User: An arginine sits in a loop among several aspartates on this target, a phosphopantetheine-binding protein from Xanthomonadaceae. How does my antibody Fv meet it?

The target sequence is: MSEDIGTIINSFIANYAGVPAESLADPDVRLDSLNIDSLGVVELLFDIEEKYAVHIDDPLQLKDLTLQELHAMVAELIERKAAEIPPAETIASAVSAGTAPAQV

The starting Fv is: VH: QVQLQQPGSELVRPGASVKLSCKASGYTVTSLKMHWVKQRPGQGLEWIGNIWSKYNIINYNEKFKRKATLTVDTSSNTAYMELSSLTSEDSAVYFCTVDDDKYWGQGTSVTVSS VL: DVVMTQTPLSLPVSLGDQASISCRSSQSLLSSDGNSFLHWYLQKPGQSPKLLIYKASNRLSGVPDRFSGSGSGTDFTLKISRVEAEDLGVYFCSQDLKRKLTFGGGTKLEIK

Structure prediction before any mutation:
Amino acid sequence: MSEDIGTIINSFIANYAGVPAESLADPDVRLDSLNIDSLGVVELLFDIEEKYAVHIDDPLQLKDLTLQELHAMVAELIERKAAEIPPAETIASAVSAGTAPAQV
Amino acid sequence: QVQLQQPGSELVRPGASVKLSCKASGYTVTSLKMHWVKQRPGQGLEWIGNIWSKYNIINYNEKFKRKATLTVDTSSNTAYMELSSLTSEDSAVYFCTVDDDKYWGQGTSVTVSS
Amino acid sequence: DVVMTQTPLSLPVSLGDQASISCRSSQSLLSSDGNSFLHWYLQKPGQSPKLLIYKASNRLSGVPDRFSGSGSGTDFTLKISRVEAEDLGVYFCSQDLKRKLTFGGGTKLEIK
């Protein structure tokens, strides 16, 4: 978990889209603008769920997220999961990430 | 089936704030990404930002980041946009839209006047 | 930002004429899946914008077949084969390839 979540997620995306990682440098690119069919999107999101032991509701509804939004959503899910175990450092996980739109 | 209900007009004073509503019906307001769009008279359309509250996703156009605040009230199935420190530049029609801009509210005409 | 430039700004026509509206983007809107993320809207006076054409050339259900969209990448065209009175209003193109939505300045279709 010390590795950049966005880098790991983009490696999954690059694999399923059949594109070089360099083409994913723009965080504002939409997931549904990539060459991944609906099955590939579901499998991509299942791989993310398995990697981080999180649950993603309604995976087909997430295809219009940007790469940055997908990264932020996964980071949020990981932090929510960590908060179910109340360690001394949960204060850091309770802070809304400044780059993640976790506040609504 | 999907409908977005906005009030027709709001008259507000300079320097005040206004909270514009967008009431959703035919779907749960948290379940779709909602965009807010500004249109000044005789002008084009400007994107203000979006909110997808199911995933705690909120994005703002940098131009509006200090002007607009997007929220959702799940109990009333209503989205809100608050505009602060109003000036005459804020007089415009404001639309909410969902489902890849397929469904639009009818727009709220905000007039900033003494 | 992706800048969307529409021409003409005003398009006077007679009923039954063909109309053609151009939209150009400052960056390619072509995605790796082969779609261009360019959309066309009509806004009639006093109304909200209504989607006509999505992803450059796909007519939304219920839109008359006299409307057609074409183009790819950076150059796009909306055509109306026989203008009817209900087609009058302001036409906008938009892009949503990126998070920040941007719109063309509009083309007013009006009677000569």

Model: That is Arg30, which forms a salt bridge with light Asp96 and lies against light Phe37. The heavy chain covers a mixed acidic and hydrophobic surface around Leu62, Asp64 and Glu69. All structures and binding outcomes here are calculated, and only experiments could confirm them. Numbering is sequential along each chain; antibody residues are marked heavy or light, and the rest belong to the target.

User: What does heavy Lys33Arg do in CDR-H1?

Model: It gives a far better predicted binder and becomes the reference. Arginine keeps lysine's salt bridge to Glu69 but drops its hydrogen bond to the Asp64 backbone. The pose shifts, and light Arg99 loses its salt bridge to Asp28. A broader charged group may suit this acidic patch, though the contacts don't explain so large a gain.

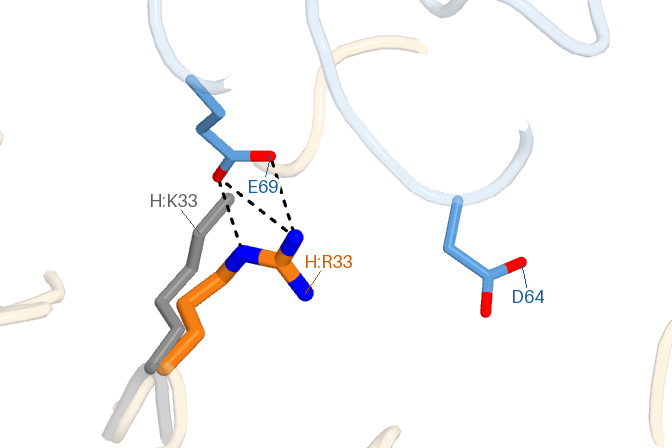
Heavy Lys33Arg beside Asp64 and Glu69, with the old side chain gray, the new one orange and target residues blue. These views use one predicted model apiece and draw its polar contacts as dashes; some don't hold up in repeat predictions, and the text doesn't count them.

User: And heavy Ile57Leu with light Ser32Gly/Asp33Leu?

Model: The calculation favors this set, which becomes the reference. In CDR-L1, light Asp33 has no steady contact, whereas leucine packs against Asn35, Ile36 and Asp37, plausibly helped by removing a negative charge near Asp37. Light Gly32 gives up serine's contacts with Leu34 and bonds backbone to backbone with Ser33. Heavy Leu57, in CDR-H2, still touches Glu69 but leaves Ala72. Salt bridges also appear from heavy Arg33 to Asp64 and heavy Lys54 to Asp58. No single change can take the credit.

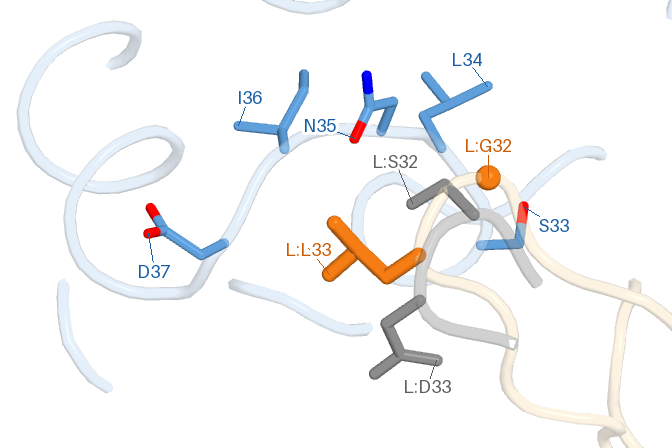
Light Ser32Gly/Asp33Leu beside the target stretch from Ser33 to Asp37.

User: What about heavy Leu57Gln with light Leu33Lys?

Model: That is much less likely to bind, by the model. Heavy Gln57 still touches Glu69. Light Lys33 trades leucine's packing for a hydrogen bond to the Ile36 backbone and sits near Lys63, where like charges may repel.

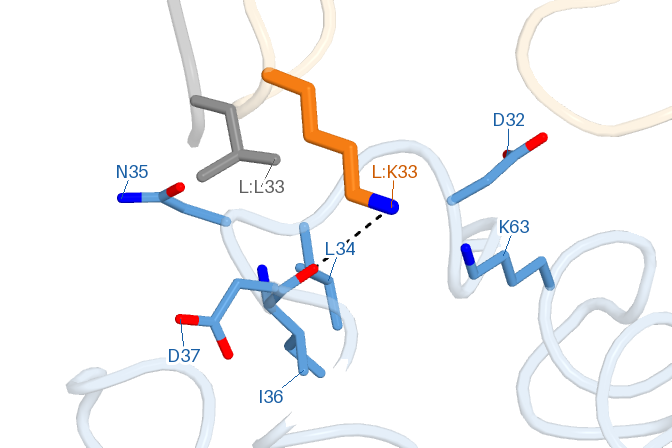
Light Leu33Lys near Ile36, Asp37 and Lys63.

User: Light Phe37Ile alone?

Model: It is strongly disfavored by the calculation, and no reliable pose emerges. The reference's CDR-L1 phenylalanine lies against Arg30, Asp32 and Ser33, and a branched aliphatic group probably cannot replace that flat face.

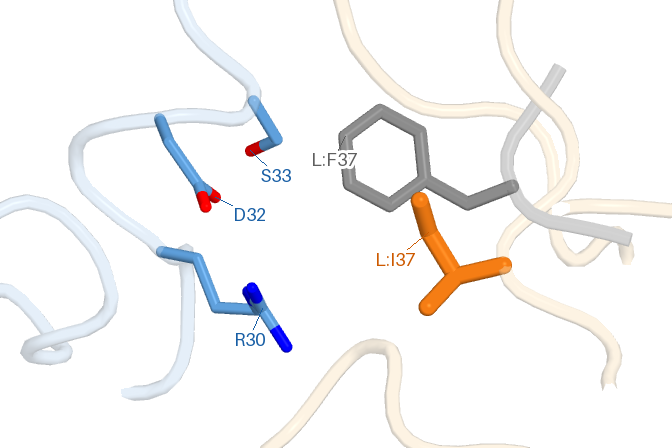
Light Phe37Ile with Arg30, Asp32 and Ser33.

User: How does heavy Leu57Arg with light Ser31Tyr/Gly32Tyr fare?

Model: It is a far poorer predicted binder, with an uncertain placement. Two small light residues that sit against Ser33 become bulky rings, so crowding is plausible, but the heavy arginine replacing leucine beside Glu69 could also contribute.

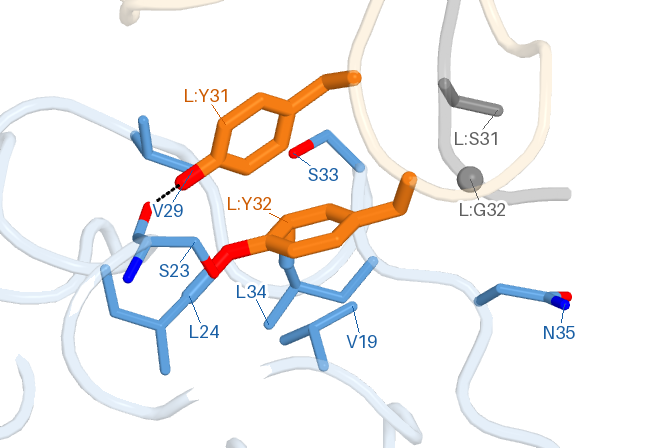
Light Ser31Tyr/Gly32Tyr near Ser33, Leu34 and Asn35.

User: Heavy Tyr55Phe/Leu57Val with light Arg99Lys?

Model: By the model, binding is much less likely. Heavy Tyr55 in CDR-H2 hydrogen-bonds to Gln61 and the Asp57 backbone; phenylalanine loses both bonds and rests on Met73. Heavy Val57 touches Gln68 as well as Glu69. In CDR-L3, light Lys99 gives up arginine's salt bridge and backbone bond to Asp28 and approaches the like-charged Arg30. Even these conservative changes remove several polar links.

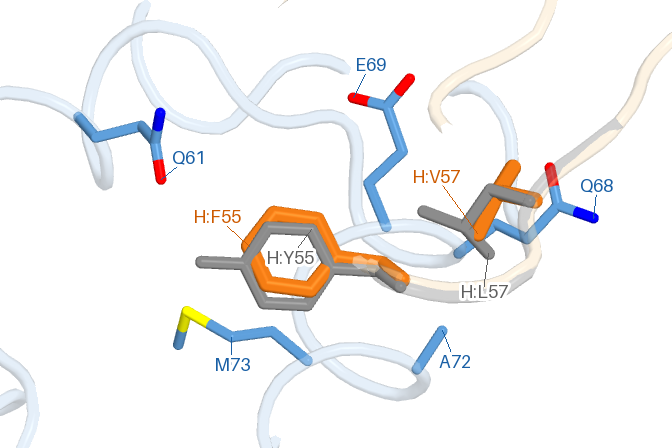
Heavy Tyr55Phe/Leu57Val near Gln61, Gln68, Glu69 and Met73.

User: And heavy Leu57Phe with light Ser31Leu/Leu33Ile?

Model: The calculation strongly disfavors them. Heavy Phe57 adds packing on Leu65 and Met73, and light Leu31 still meets Ser33, but light Ile33 keeps only Asn35 of leucine's partners. Heavy Tyr55 and light Arg99 lose their bonds to the target backbone, suggesting that the new shapes disturb the wider fit.

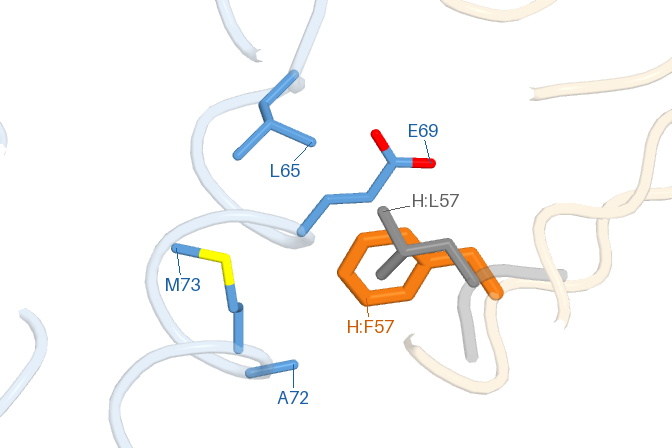
Heavy Leu57Phe beside Leu65, Glu69, Ala72 and Met73.

User: What happens with heavy Lys54Glu and light Ser31Asp/Leu33Gly?

Model: The result is a much poorer predicted binder. In CDR-H2, heavy Glu54 loses lysine's salt bridge to Asp58 and sits near Asp57, although its backbone bonds to Arg80. Light Asp31 stays on Ser33, while light Gly33 only grazes Asn35. Added negative charge and lost packing may both hurt on this acidic surface.

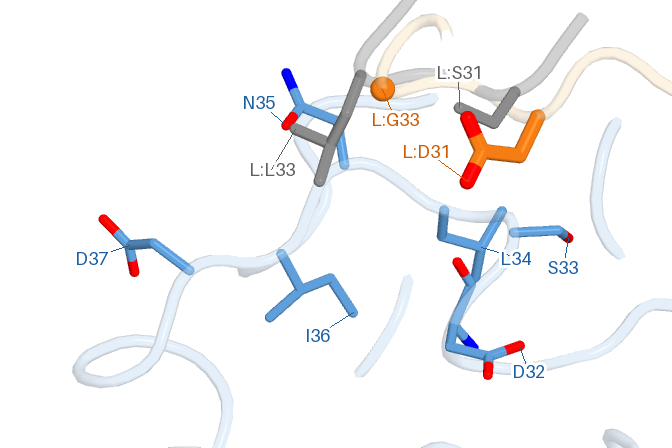
Light Ser31Asp/Leu33Gly beside the target stretch from Asp32 to Asp37.

User: Heavy Trp52Asp on its own?

Model: It is far less likely to bind, by the model. This CDR-H2 tryptophan covers Gln61, Leu62 and Leu65, whereas aspartate makes no lasting contact. A short, charged side chain presumably leaves the hydrophobic patch uncovered.

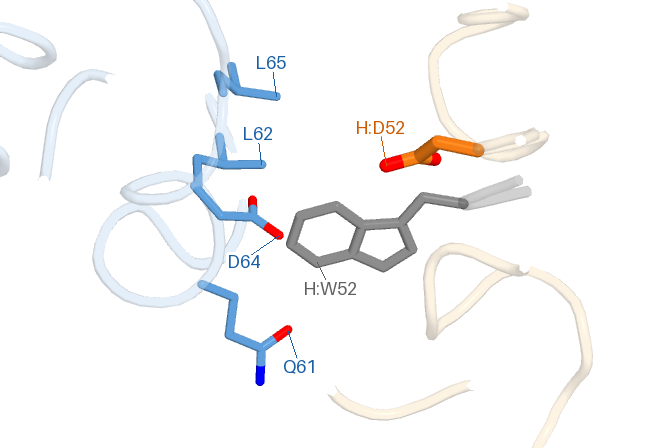
Heavy Trp52Asp with Gln61, Leu62, Asp64 and Leu65.

User: What about heavy Tyr55Phe with light Asp96Ser?

Model: The pair is heavily disfavored by the calculation. Heavy Phe55 packs on Asp57 and Leu62 but again lacks tyrosine's hydrogen bonds. Light Ser96, in CDR-L3, keeps the backbone bond to Arg30 and loses the salt bridge. Either loss could be responsible.

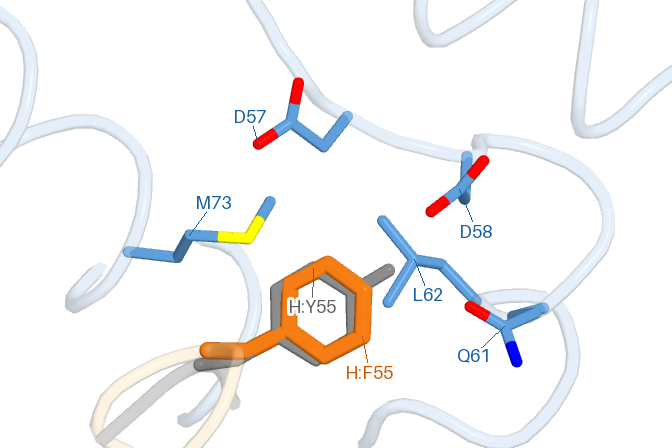
Heavy Tyr55Phe near Asp57, Gln61 and Leu62.

User: Heavy Tyr55Gln with light Phe37Tyr/Arg99His?

Model: This is a far poorer predicted binder, and the model cannot place it reliably. The changes remove the heavy ring on Leu62, add a hydroxyl to the light ring beside Arg30, and replace the light arginine paired with Asp28. Their effects can't be separated.

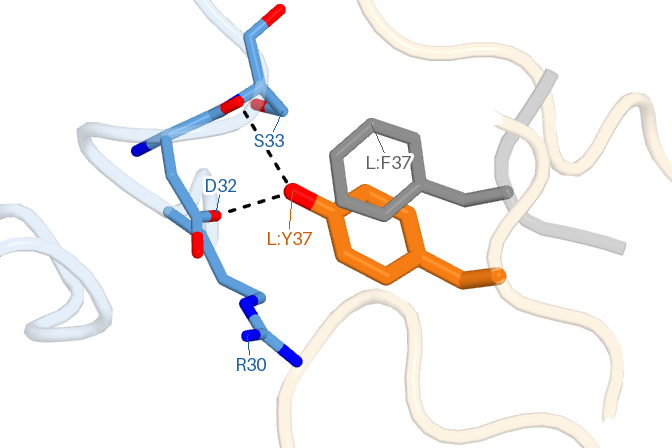
Light Phe37Tyr with Arg30, Asp32 and Ser33.

User: How about heavy Asn56His with light Leu101Arg?

Model: They make binding more likely, by the model, and this becomes the reference. Heavy Asn56 in CDR-H2 only brushes Glu76, while histidine packs against it and forms a hydrogen bond. Light position 101 has no steady contact before or after, though nearby light Lys98 gains packing on Val29. The histidine offers the more direct explanation, but the trial does not isolate it.

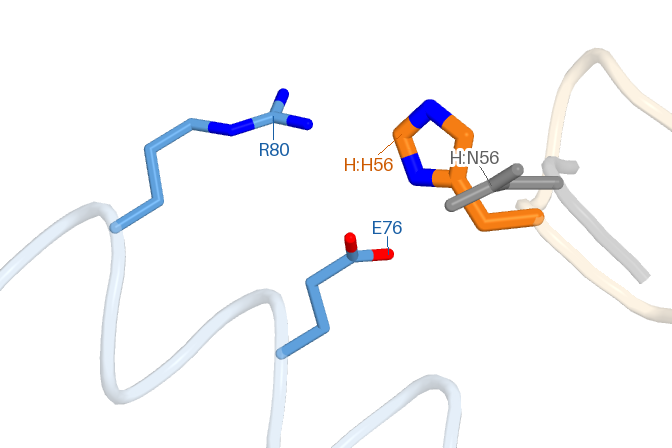
Heavy Asn56His beside Glu76 and Arg80.

User: Heavy Ser31Lys?

Model: Predicted binding is about the same, so the reference stays. The CDR-H1 serine's backbone hydrogen bond to Gln61 disappears and lysine hardly reaches that residue, suggesting the bond matters little.

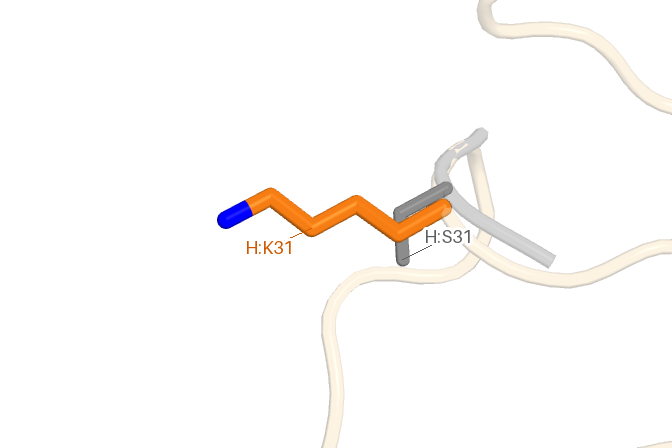
Heavy Ser31Lys, with no target residue close enough to be drawn.

User: And heavy Leu57Pro?

Model: It is disfavored by the calculation. Both residues pack on Glu69, so the contacts don't show why. Proline may constrain the CDR-H2 backbone unhelpfully.

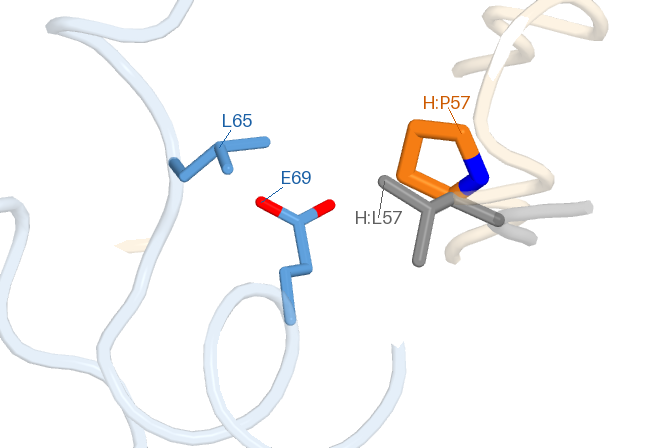
Heavy Leu57Pro beside Leu65 and Glu69.

User: What does heavy Lys54Gly with light Ser31Ala/Leu33Asn give?

Model: It gives a poorer predicted binder. Heavy Gly54 loses the salt bridge to Asp58, and light Ala31 stays against Ser33. Light Asn33 bonds to the Asp32 backbone and touches Ser33 and Leu34, leaving leucine's patch from Asn35 to Asp37. The new contacts apparently fail to offset the losses.

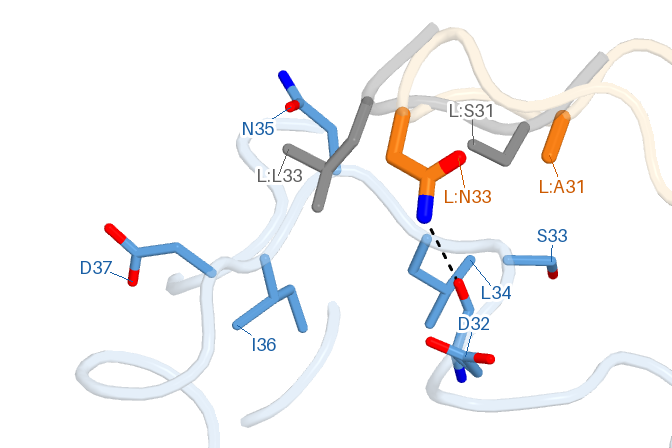
Light Ser31Ala/Leu33Asn beside the target stretch from Asp32 to Asp37.

User: Heavy Leu57Gln with light Ser31Pro/Leu97Arg?

Model: By the model, this is far less likely to bind. Heavy Gln57 still meets Glu69, light Pro31 still meets Ser33, and light Arg97 skims Arg30 and Ser33 as leucine does. These contacts leave the drop unexplained, though a stiffened CDR-L1 or positive charge near Arg30 might contribute.

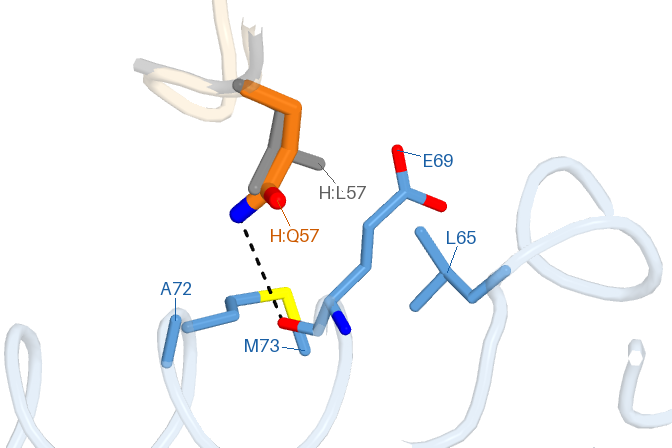
Heavy Leu57Gln near Leu65, Glu69, Ala72 and Met73.

User: And heavy Ser31Arg?

Model: The calculation shows no real difference, and the reference stands. Arginine exchanges the backbone bond to Gln61 for a salt bridge to Asp58. Heavy Lys54 already pairs with that aspartate in the reference, so another partner may add little.

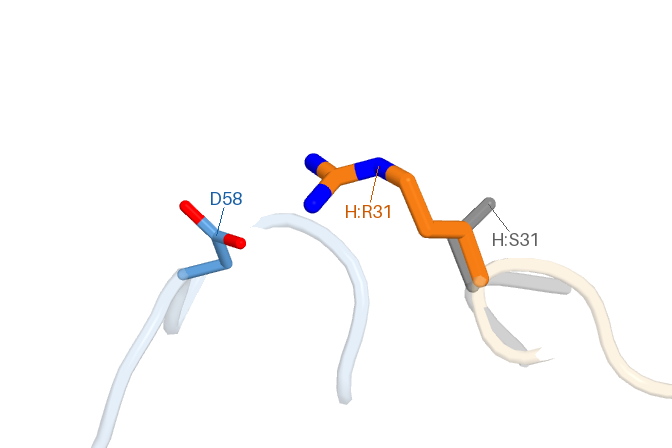
Heavy Ser31Arg beside Asp58.

User: Which design comes out best overall?

Model: The one carrying heavy Lys33Arg/Asn56His/Ile57Leu and light Ser32Gly/Asp33Leu/Leu101Arg. It is a far better predicted binder than the start, with a confidently modelled interface.

Its sequence is: VH: QVQLQQPGSELVRPGASVKLSCKASGYTVTSLRMHWVKQRPGQGLEWIGNIWSKYHLINYNEKFKRKATLTVDTSSNTAYMELSSLTSEDSAVYFCTVDDDKYWGQGTSVTVSS VL: DVVMTQTPLSLPVSLGDQASISCRSSQSLLSGLGNSFLHWYLQKPGQSPKLLIYKASNRLSGVPDRFSGSGSGTDFTLKISRVEAEDLGVYFCSQDLKRKRTFGGGTKLEIK

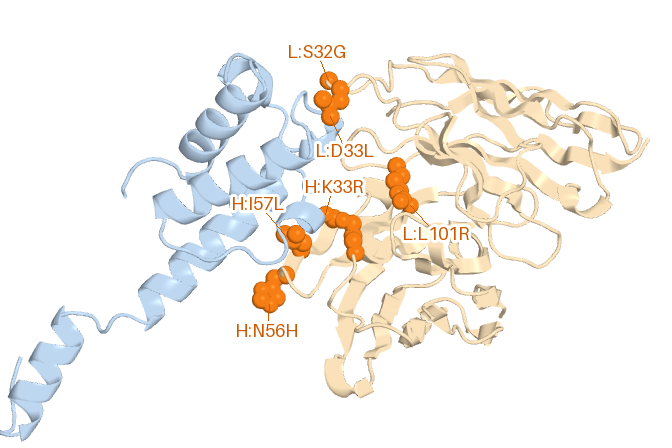
The whole final complex, with the target pale blue, the binder pale orange and side chains that differ from the start as orange spheres.

User: So what does this target want from a binder?

Model: Single changes give the clearest lessons. The predictions favor arginine at heavy 33 facing Asp64 and Glu69, a large aromatic at heavy 52 over Leu62 and Leu65, and an aromatic ring at light 37 against Arg30.

Less certainly, because they come from combined changes, they favor matched charges: heavy Lys54 for Asp58, light Arg99 for Asp28 and light Asp96 for Arg30. The same goes for hydrogen bonding from heavy Tyr55 and heavy His56, leucine at heavy 57 and light 33, and small residues at light 31 and 32.

The predictions argue against shrinking the aromatics at heavy 52 and light 37, putting proline at heavy 57, and probably bringing like charges together. Heavy 31 tolerates lysine or arginine, but even a new salt bridge there brings no predicted gain.